The target was an arginine transporter from Loktanella, possibly just one domain of it. The site was a mostly helical surface with adjoining loops, presenting both hydrophobic and charged side chains.

Target sequence: MRIIFLGLALVTLNSCGAGVRGEMGKACMASGRSAANSALCSCVQKTANGTLTNRDQKLASTFFEDPQKAQDIRQSDSSTHEAFWTRYRKFTGQAERSCR

Starting antibody Fv: VH: QVQLVESGGGLIQPGGSLRLSCAASGFLIDFYWVSWVRQAPGKGLEWVSVIYLSGVTYYADSVKGRFTISRDNSKNTLYLQMNSLRAEDTAVYYCARQPLFNPTIAYWGQGTLVTVSS VL: QSALTQPPSASGSPGQSVTISCTGTSSKIGKKTPFSWYQQHPGKAPKLMIYEDSQRFSGVPDRFSGSKSGNTASLTVSGLQAEDEADYYCSSYINSYKQRVFGGGTKLTVL

Predicted structure:
């Protein structure tokens, strides 16, 4: 699904659109209110691509609207959720270092 | 660079009201979870309140019903409205922001002192 | 209510290692609830050192390490330096992650 981005992103319209079309980038952009978010959300998507599976990204994308869901998954005894959380910690650590 | 600058502290009598402000720069206030944490003189840190992206708020039991956290996205500013102030509310009040995607508290302002004394 | 308990003080000599403990009451701190650690020099705001039990925050030297066993988190400072003299606070959550709590703090003295 292509995200139509309007406003102050004139300099980087194509890279904003391309960089934020993944599940994580789309959710990130939907939670923000400024064109300045496109650089951050593109970086988030790139980091997710290197640390999270596609299935992981679909799940993690829901955390932007519901941060409590991330905490519920952390507490889960499900082996699937525990494995996800290990990859998610790697993602969040790398995003903090790389995406400011 | 992420910066948080608190203001509005001062001396107030018990039962009074005061509004603290926290001006954010280097990030958008409505894109991160932002919090108030306080520290009474010579004492430890006490979490006060948080506002999430969605606008949902949570409070420490010690301030619930008296304090209200809010934000003005057009001014990129966080607020703490403090009513029915008590001597035990005397503290340096910090505003603070989480890291990206981690619910801990990473970026802190320098704090503003509130003294509640008769 | 003492959800998190820390020793009030700790000390070590330059070059040595010091470990600061933080114990949560099991009735208030969930079994998988993460711990974080903050350093605070006098007159300064706290600085995040460790989060998610063992992950160093950006810019924190690797001589700071964190671990957790059961309800007890530990911060270890190896190769102790004069600038490590500060107050150290652990932090975690109660009420299903809705409320953050801090320990009472540990004053670390470098001898």
């Amino acid at each position: 699904m292509r995200i139509i981005f309007l406003g102050l992103a004139l300099v980087t319209l194509n890279s904003c659109g391309a960089g934020v079309r993944g599940e994580m980038g789309k959710a990130c952009m939907a939670s923000g209110r400024s064109a300045a978010n496109s650089a951050l959300c593109s970086c988030v998507q790139k980091t997710a691509n290197g640390t999270l599976t596609n299935r992981d990204q679909k799940l993690a994308s829901t955390f932007f609207e519901d941060p409590q869901k991330a905490q519920d998954i952390r507490q889960s005894d499900s082996s699937t959720h525990e494995a996800f959380w290990t990859r998610y910690r790697k993602f969040t650590g790398q995003a903090e270092r790389s995406c400011r | 660079q992420v910066q948080l600058v608190e203001s509005g502290g001062g001396l107030i009598q018990p039962g009074g009201s005061l509004r603290l402000s926290c001006a954010a720069s280097g990030f958008l206030i409505d894109f991160y979870w932002v919090s108030w944490v306080r520290q009474a003189p010579g004492k430890g840190l006490e979490w006060v309140s948080v506002i999430y992206l969605s606008g949902v708020t949570y409070y420490a039991d010690s301030v619930k019903g008296r304090f209200t956290i809010s934000r003005d996205n057009s001014k990129n500013t966080l607020y703490l409205q403090m009513n029915s102030l008590r001597a035990e509310d005397t503290a340096v009040y910090y505003c603070a922001r989480q890291p990206l995607f981690n619910p801990t508290i990473a970026y802190w302002g320098q704090g503003t002192l509130v003294t509640v004394s008769s | 209510q003492s959800a998190l308990t820390q020793p009030p003080s700790a000390s070590g000599s330059p070059g040595q290692s010091v470990t600061i403990s933080c114990t949560g009451t099991s009735s208030k701190i969930g079994k998988k609830t993460p711990f974080s650690w903050y350093q605070q020099h006098p007159g300064k705001a706290p600085k995040l050192m460790i989060y998610e039990d063992s992950q160093r925050f950006s810019g924190v030297p690797d001589r700071f390490s964190g671990s957790k066993s059961g309800n007890t988190a530990s911060l270890t400072v190896s190769g102790l330096q004069a600038e490590d003299e500060a107050d150290y606070y652990c932090s975690s959550y109660i009420n299903s992650y809705k409320q953050r709590v801090f320990g009472g703090g540990t004053k670390l003295t470098v001898l």

All structures and outcomes were computed rather than measured, with changes in binding reflecting how a structure prediction rated each variant's interface. Numbering is sequential along each chain. Binder residues are labelled heavy or light, and all others are the target's. Each trial was compared with the baseline, the best design so far.

Trial 1 combined heavy L28→T with light K32→D, and predicted binding was reduced. Light K32, in CDR-L1, had formed salt bridges with D77 and E82 and a hydrogen bond to the S76 backbone. The variant could not be placed reliably. Those acids would probably repel an aspartate, though that mutation was not tested alone.

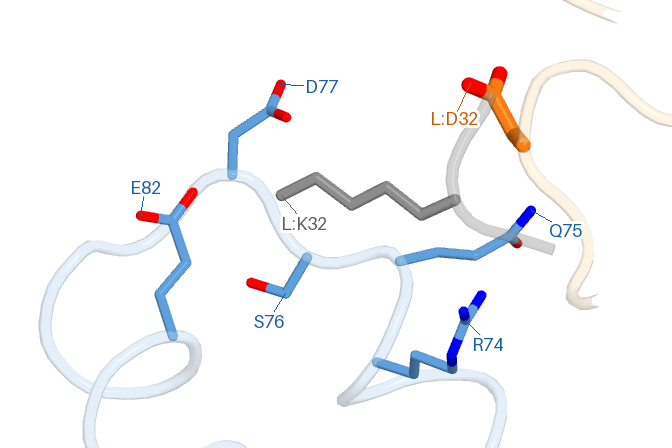
Light K32→D near target D77 and E82, with the old side chain in gray, the new one in orange and target residues in blue. Here and below, any dashes link polar atoms that lie close in one sampled model; a bond that most other predictions lack is treated as absent in the text.

In trial 2, light K32→Y, computed binding went down. Again no dependable pose emerged. Tyrosine cannot form the lysine's salt bridges, which suggests that positive charge mattered beside this acidic patch.

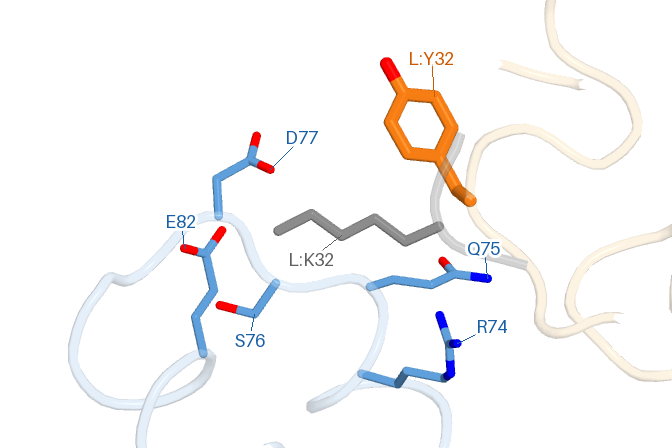
Light K32→Y, overlaid on the earlier design's pose, near target Q75, D77 and E82.

Trial 3 introduced heavy L28→Y, light E52→W and light F57→Y, and the modelled interface deteriorated. In CDR-L2, light E52 had paired with R74 and light F57 had rested against E96. Trading a salt bridge for a bulky neutral ring was a plausible cost, but the pose was too uncertain to show which mutation was responsible.

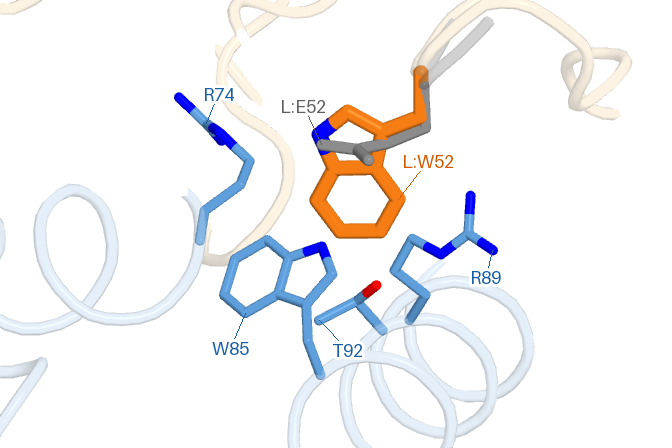
Light E52→W with target R74, W85, R89 and T92.

Trial 4 paired heavy L28→T with light T33→Q, and predicted binding improved. In CDR-H1, the leucine had only grazed S34 and N37, whereas threonine hydrogen-bonded to N37. A small hydroxyl-bearing side chain probably suited this polar edge. Light position 33 merely swapped a faint contact with R74 for one with Q75, though its contribution was not separated. Both mutations entered the baseline.

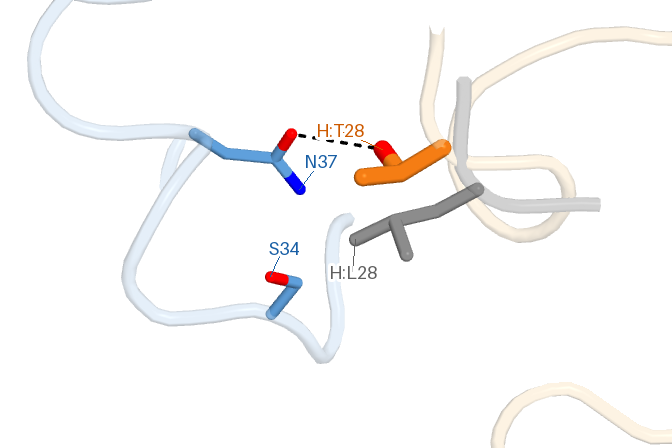
Heavy L28→T beside target S34 and N37.

With light S54→T and light Q55→N in trial 5, computed binding went down. The serine's hydrogen bond to R89 disappeared, perhaps because threonine's extra methyl group reoriented the hydroxyl. At light position 55, the shorter amide still brushed R89 but no longer reached G93.

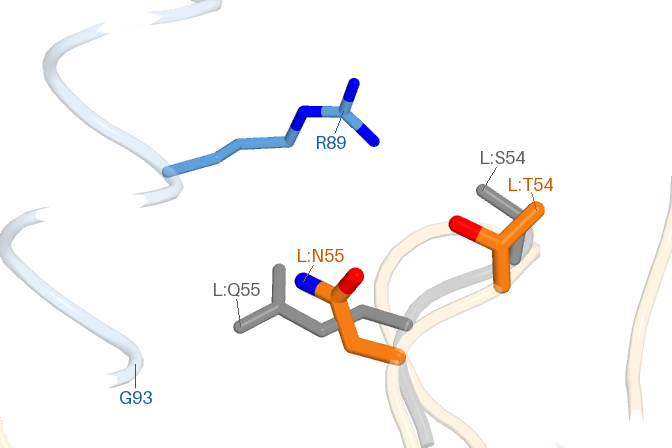
Light S54→T and light Q55→N near target R89 and G93.

Trial 6 made heavy S54→N, and the modelled interface improved. This CDR-H2 serine had lacked a stable contact, while asparagine hydrogen-bonded to the E65 backbone, probably thanks to its longer reach. Heavy Y32 also gained a hydrogen bond to the backbone of target R100. The mutation was carried forward.

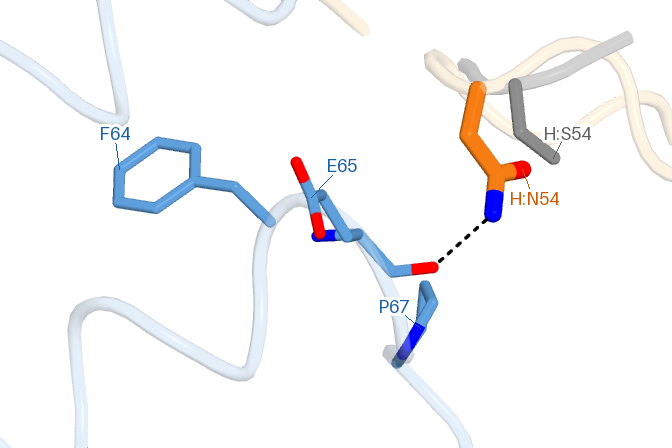
Heavy S54→N beside target F64, E65 and P67.

Trial 7 combined heavy L53→S, heavy R97→F and light S58→A, and predicted binding was greatly reduced. The original residues had made only marginal contacts, including heavy R97 with E96. Nearby, however, heavy L100 lost its packing against A95 and its backbone hydrogen bond to E96. Replacing the arginine at the base of CDR-H3 may have shifted that loop, but no mutation was isolated.

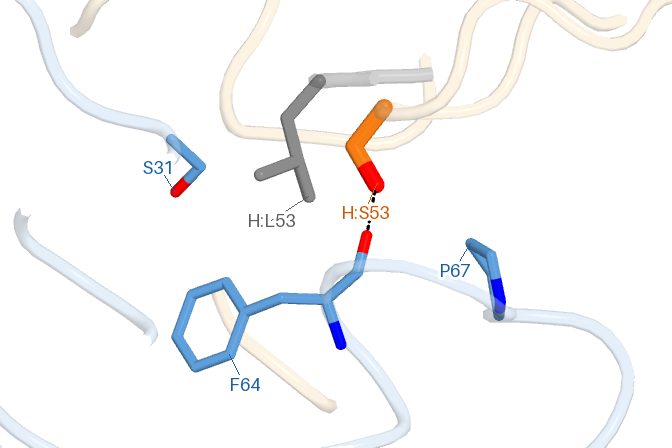
Heavy L53→S with target S31, F64 and P67.

The trial 8 pair, heavy D30→N and light D53→L, was expected to hurt binding. Heavy D30 had hydrogen-bonded to the S34 backbone, and asparagine held no consistent contact, possibly because an amide is a weaker acceptor than a carboxylate. Light position 53 had no lasting contact in either model, leaving its role unexplained.

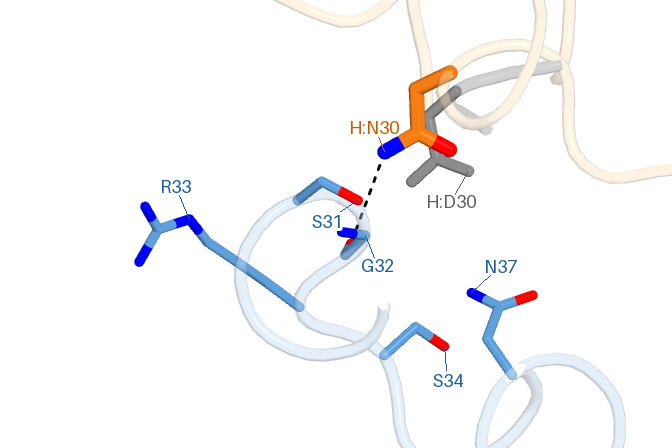
Heavy D30→N beside target G32, R33 and S34.

In trial 9, heavy L100→F, the modelled interface deteriorated. The CDR-H3 leucine had packed against A95 and bonded through its backbone to E96. Phenylalanine lay against V44 instead, and neighbouring heavy F101 lost contact with T92 and A95. The larger ring apparently changed how the loop sat.

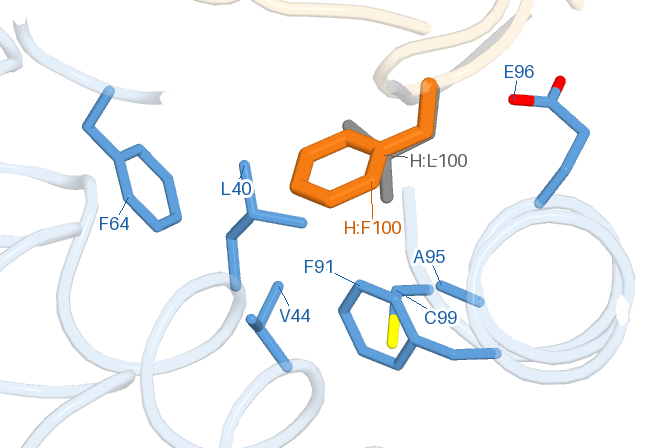
Heavy L100→F among target V44, F64, A95 and E96.

Trial 10 brought together heavy Y58→N, heavy F101→L and light Q55→D, and computed binding went up. Heavy L101 kept the hydrophobic contacts with V44, F64 and F91, gave up T92 and A95, and added a backbone hydrogen bond to Y88. Light D55 turned a glancing contact with R89 into a salt bridge, while heavy position 58 had no stable contact before or after. Elsewhere, packing around P67 and Q71 increased, although light K32 let go of S76 and D77. Either the smaller hydrophobe or the new charge pair could explain the gain. All three mutations joined the baseline.

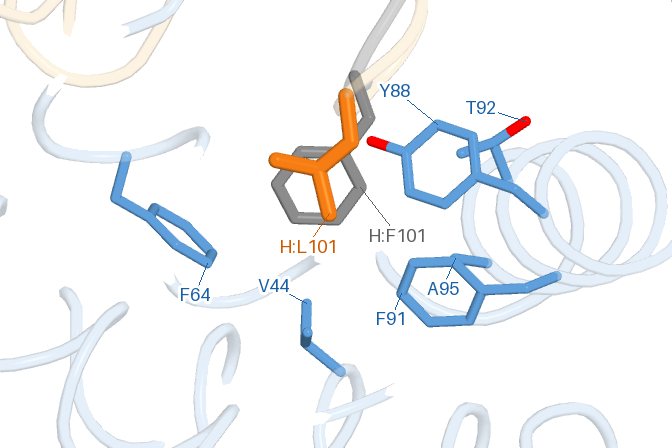
Heavy F101→L among target V44, F64, Y88 and F91.

Trial 11 tested heavy L100→F with light K98→N, and computed binding went down sharply. The ring again left A95, this time for V44, F64 and F91, though the backbone bond to E96 survived. In CDR-L3, light position 98 exchanged packing against Q68 for a hydrogen bond to Q71. Heavy T28, heavy F31 and heavy W33 each lost a contact, suggesting that the new interactions came at the expense of CDR-H1.

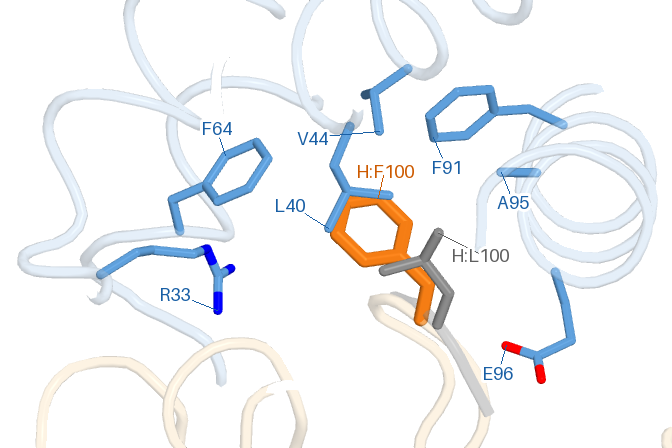
Heavy L100→F with target V44, F64, F91 and A95.

For heavy T28→I, in trial 12, predicted binding was reduced. Isoleucine is branched like threonine but has no hydroxyl, and the hydrogen bond to N37 gave way to a faint touch. Heavy F31 also lost F64, and heavy L101 lost V44. This single mutation supported the inference that a polar group was useful here.

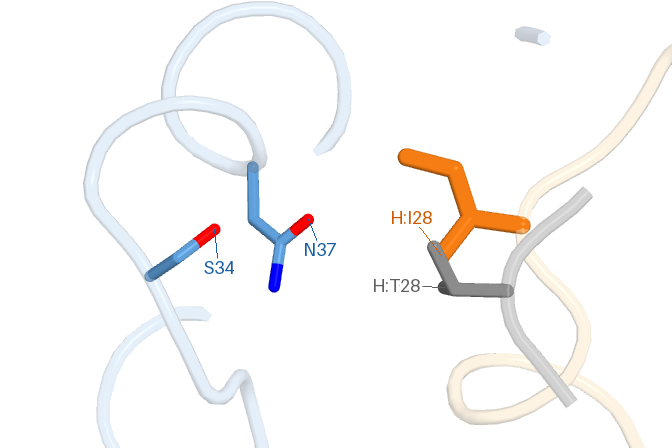
Heavy T28→I beside target S34 and N37.

Trial 13 made heavy W33→Y, and the modelled interface deteriorated. Tryptophan had spanned P67 and Q71, whereas tyrosine covered only P67, and heavy L53 lost its own contact with that proline. The broader indole ring seemed better suited to this helical surface.

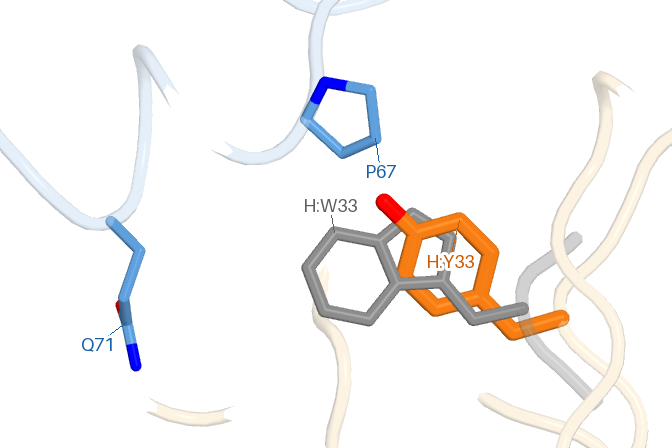
Heavy W33→Y against target P67 and Q71.

In trial 14, heavy F31→G, heavy L100→F and heavy N102→T were together expected to hurt binding severely. Glycine removed a ring that had packed against C28, L40 and F64, while heavy F100 again favored V44 over A95. Heavy T102 gained a hydrogen bond to T92, but CDR-H1 lost its bonds to N37 and the R33 backbone. Lost hydrophobic packing and a displaced loop may both have contributed.

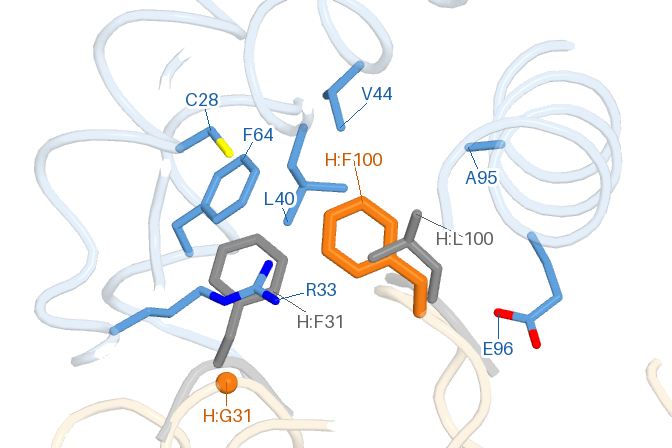
Heavy F31→G and heavy L100→F among target C28, L40, V44 and F64.

Trial 15 combined heavy L100→Y, heavy P103→T and light P34→E, and computed binding went down. Tyrosine behaved much like phenylalanine, settling on V44 and F64 while CDR-H1 contacts fell away. Heavy T103 kept the proline's contact with Q71 but lost W85. Light E34 lay against R74, as proline had, without forming a salt bridge. The pattern fitted a size limit at heavy position 100, although removing either proline could also have mattered.

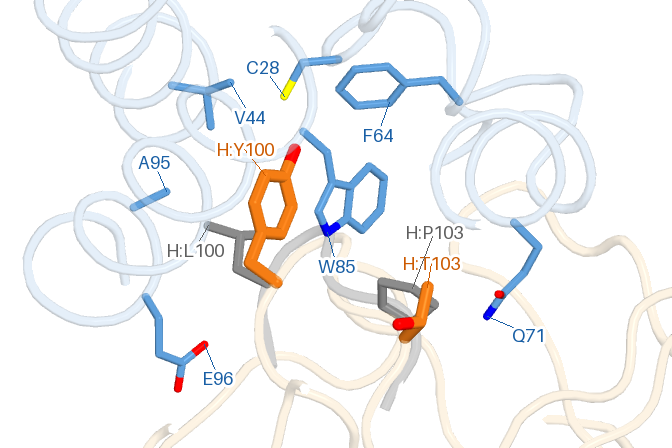
Heavy L100→Y and heavy P103→T with target V44, F64, Q71 and W85.

With heavy D30→S, heavy N102→T and light G30→S in trial 16, predicted binding was essentially unchanged. Heavy S30 lacked the aspartate's hydrogen bond to the R33 backbone, and heavy T28 lost its bond to N37. In return, heavy T102 bonded to T92, light S30 packed against Q75 and light E52 gained a salt bridge with R89. Gains and losses appeared to cancel, and the baseline was retained.

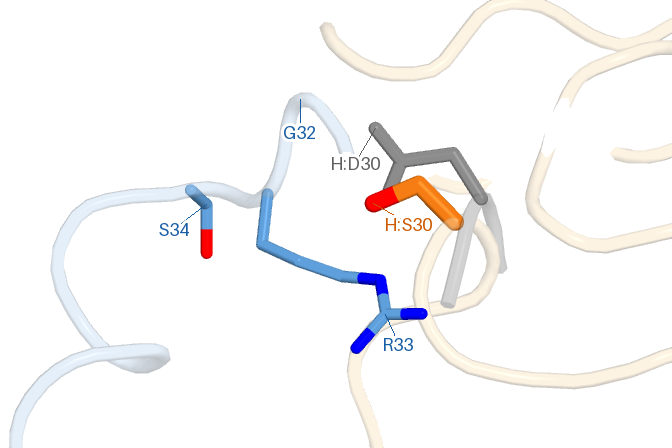
Heavy D30→S beside target G32, R33 and S34.

The best design was that of trial 10, carrying heavy L28→T, heavy S54→N, heavy Y58→N, heavy F101→L, light T33→Q and light Q55→D. Its predicted binding was greatly improved over the start, and its interface was modelled with confidence.

Final design: VH: QVQLVESGGGLIQPGGSLRLSCAASGFTIDFYWVSWVRQAPGKGLEWVSVIYLNGVTNYADSVKGRFTISRDNSKNTLYLQMNSLRAEDTAVYYCARQPLLNPTIAYWGQGTLVTVSS VL: QSALTQPPSASGSPGQSVTISCTGTSSKIGKKQPFSWYQQHPGKAPKLMIYEDSDRFSGVPDRFSGSKSGNTASLTVSGLQAEDEADYYCSSYINSYKQRVFGGGTKLTVL

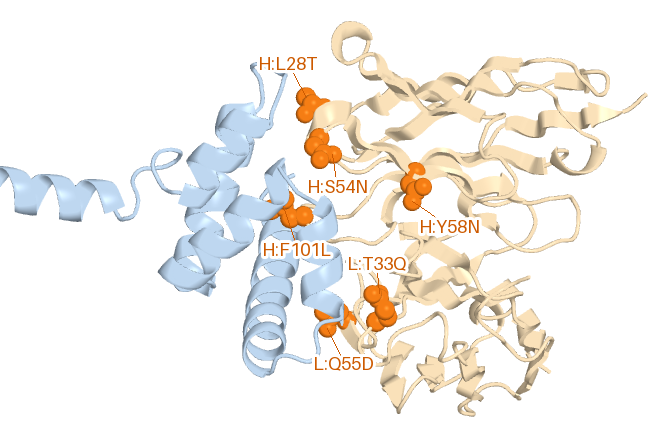
The whole final complex, with the target in pale blue, the binder in pale orange and side chains that differ from the start as orange spheres.

Overall, the predictions favored a hydrophobic centre with carefully sized side chains. Leucines at heavy positions 100 and 101 covered A95, V44, F64 and F91, while larger rings suited heavy F31, against C28, L40 and F64, and heavy W33, across P67 and Q71. At the edges they favored short hydrogen-bonding residues: heavy T28 for N37 and heavy N54 for the E65 backbone. The light chain supplied complementary charges, with light K32 facing E82, light E52 and light D53 facing R74, and light D55 facing R89. The clearest changes to avoid, by these predictions, were an aromatic ring at heavy position 100, loss of the lysine at light position 32, a nonpolar residue at heavy position 28 and a smaller ring at heavy position 33.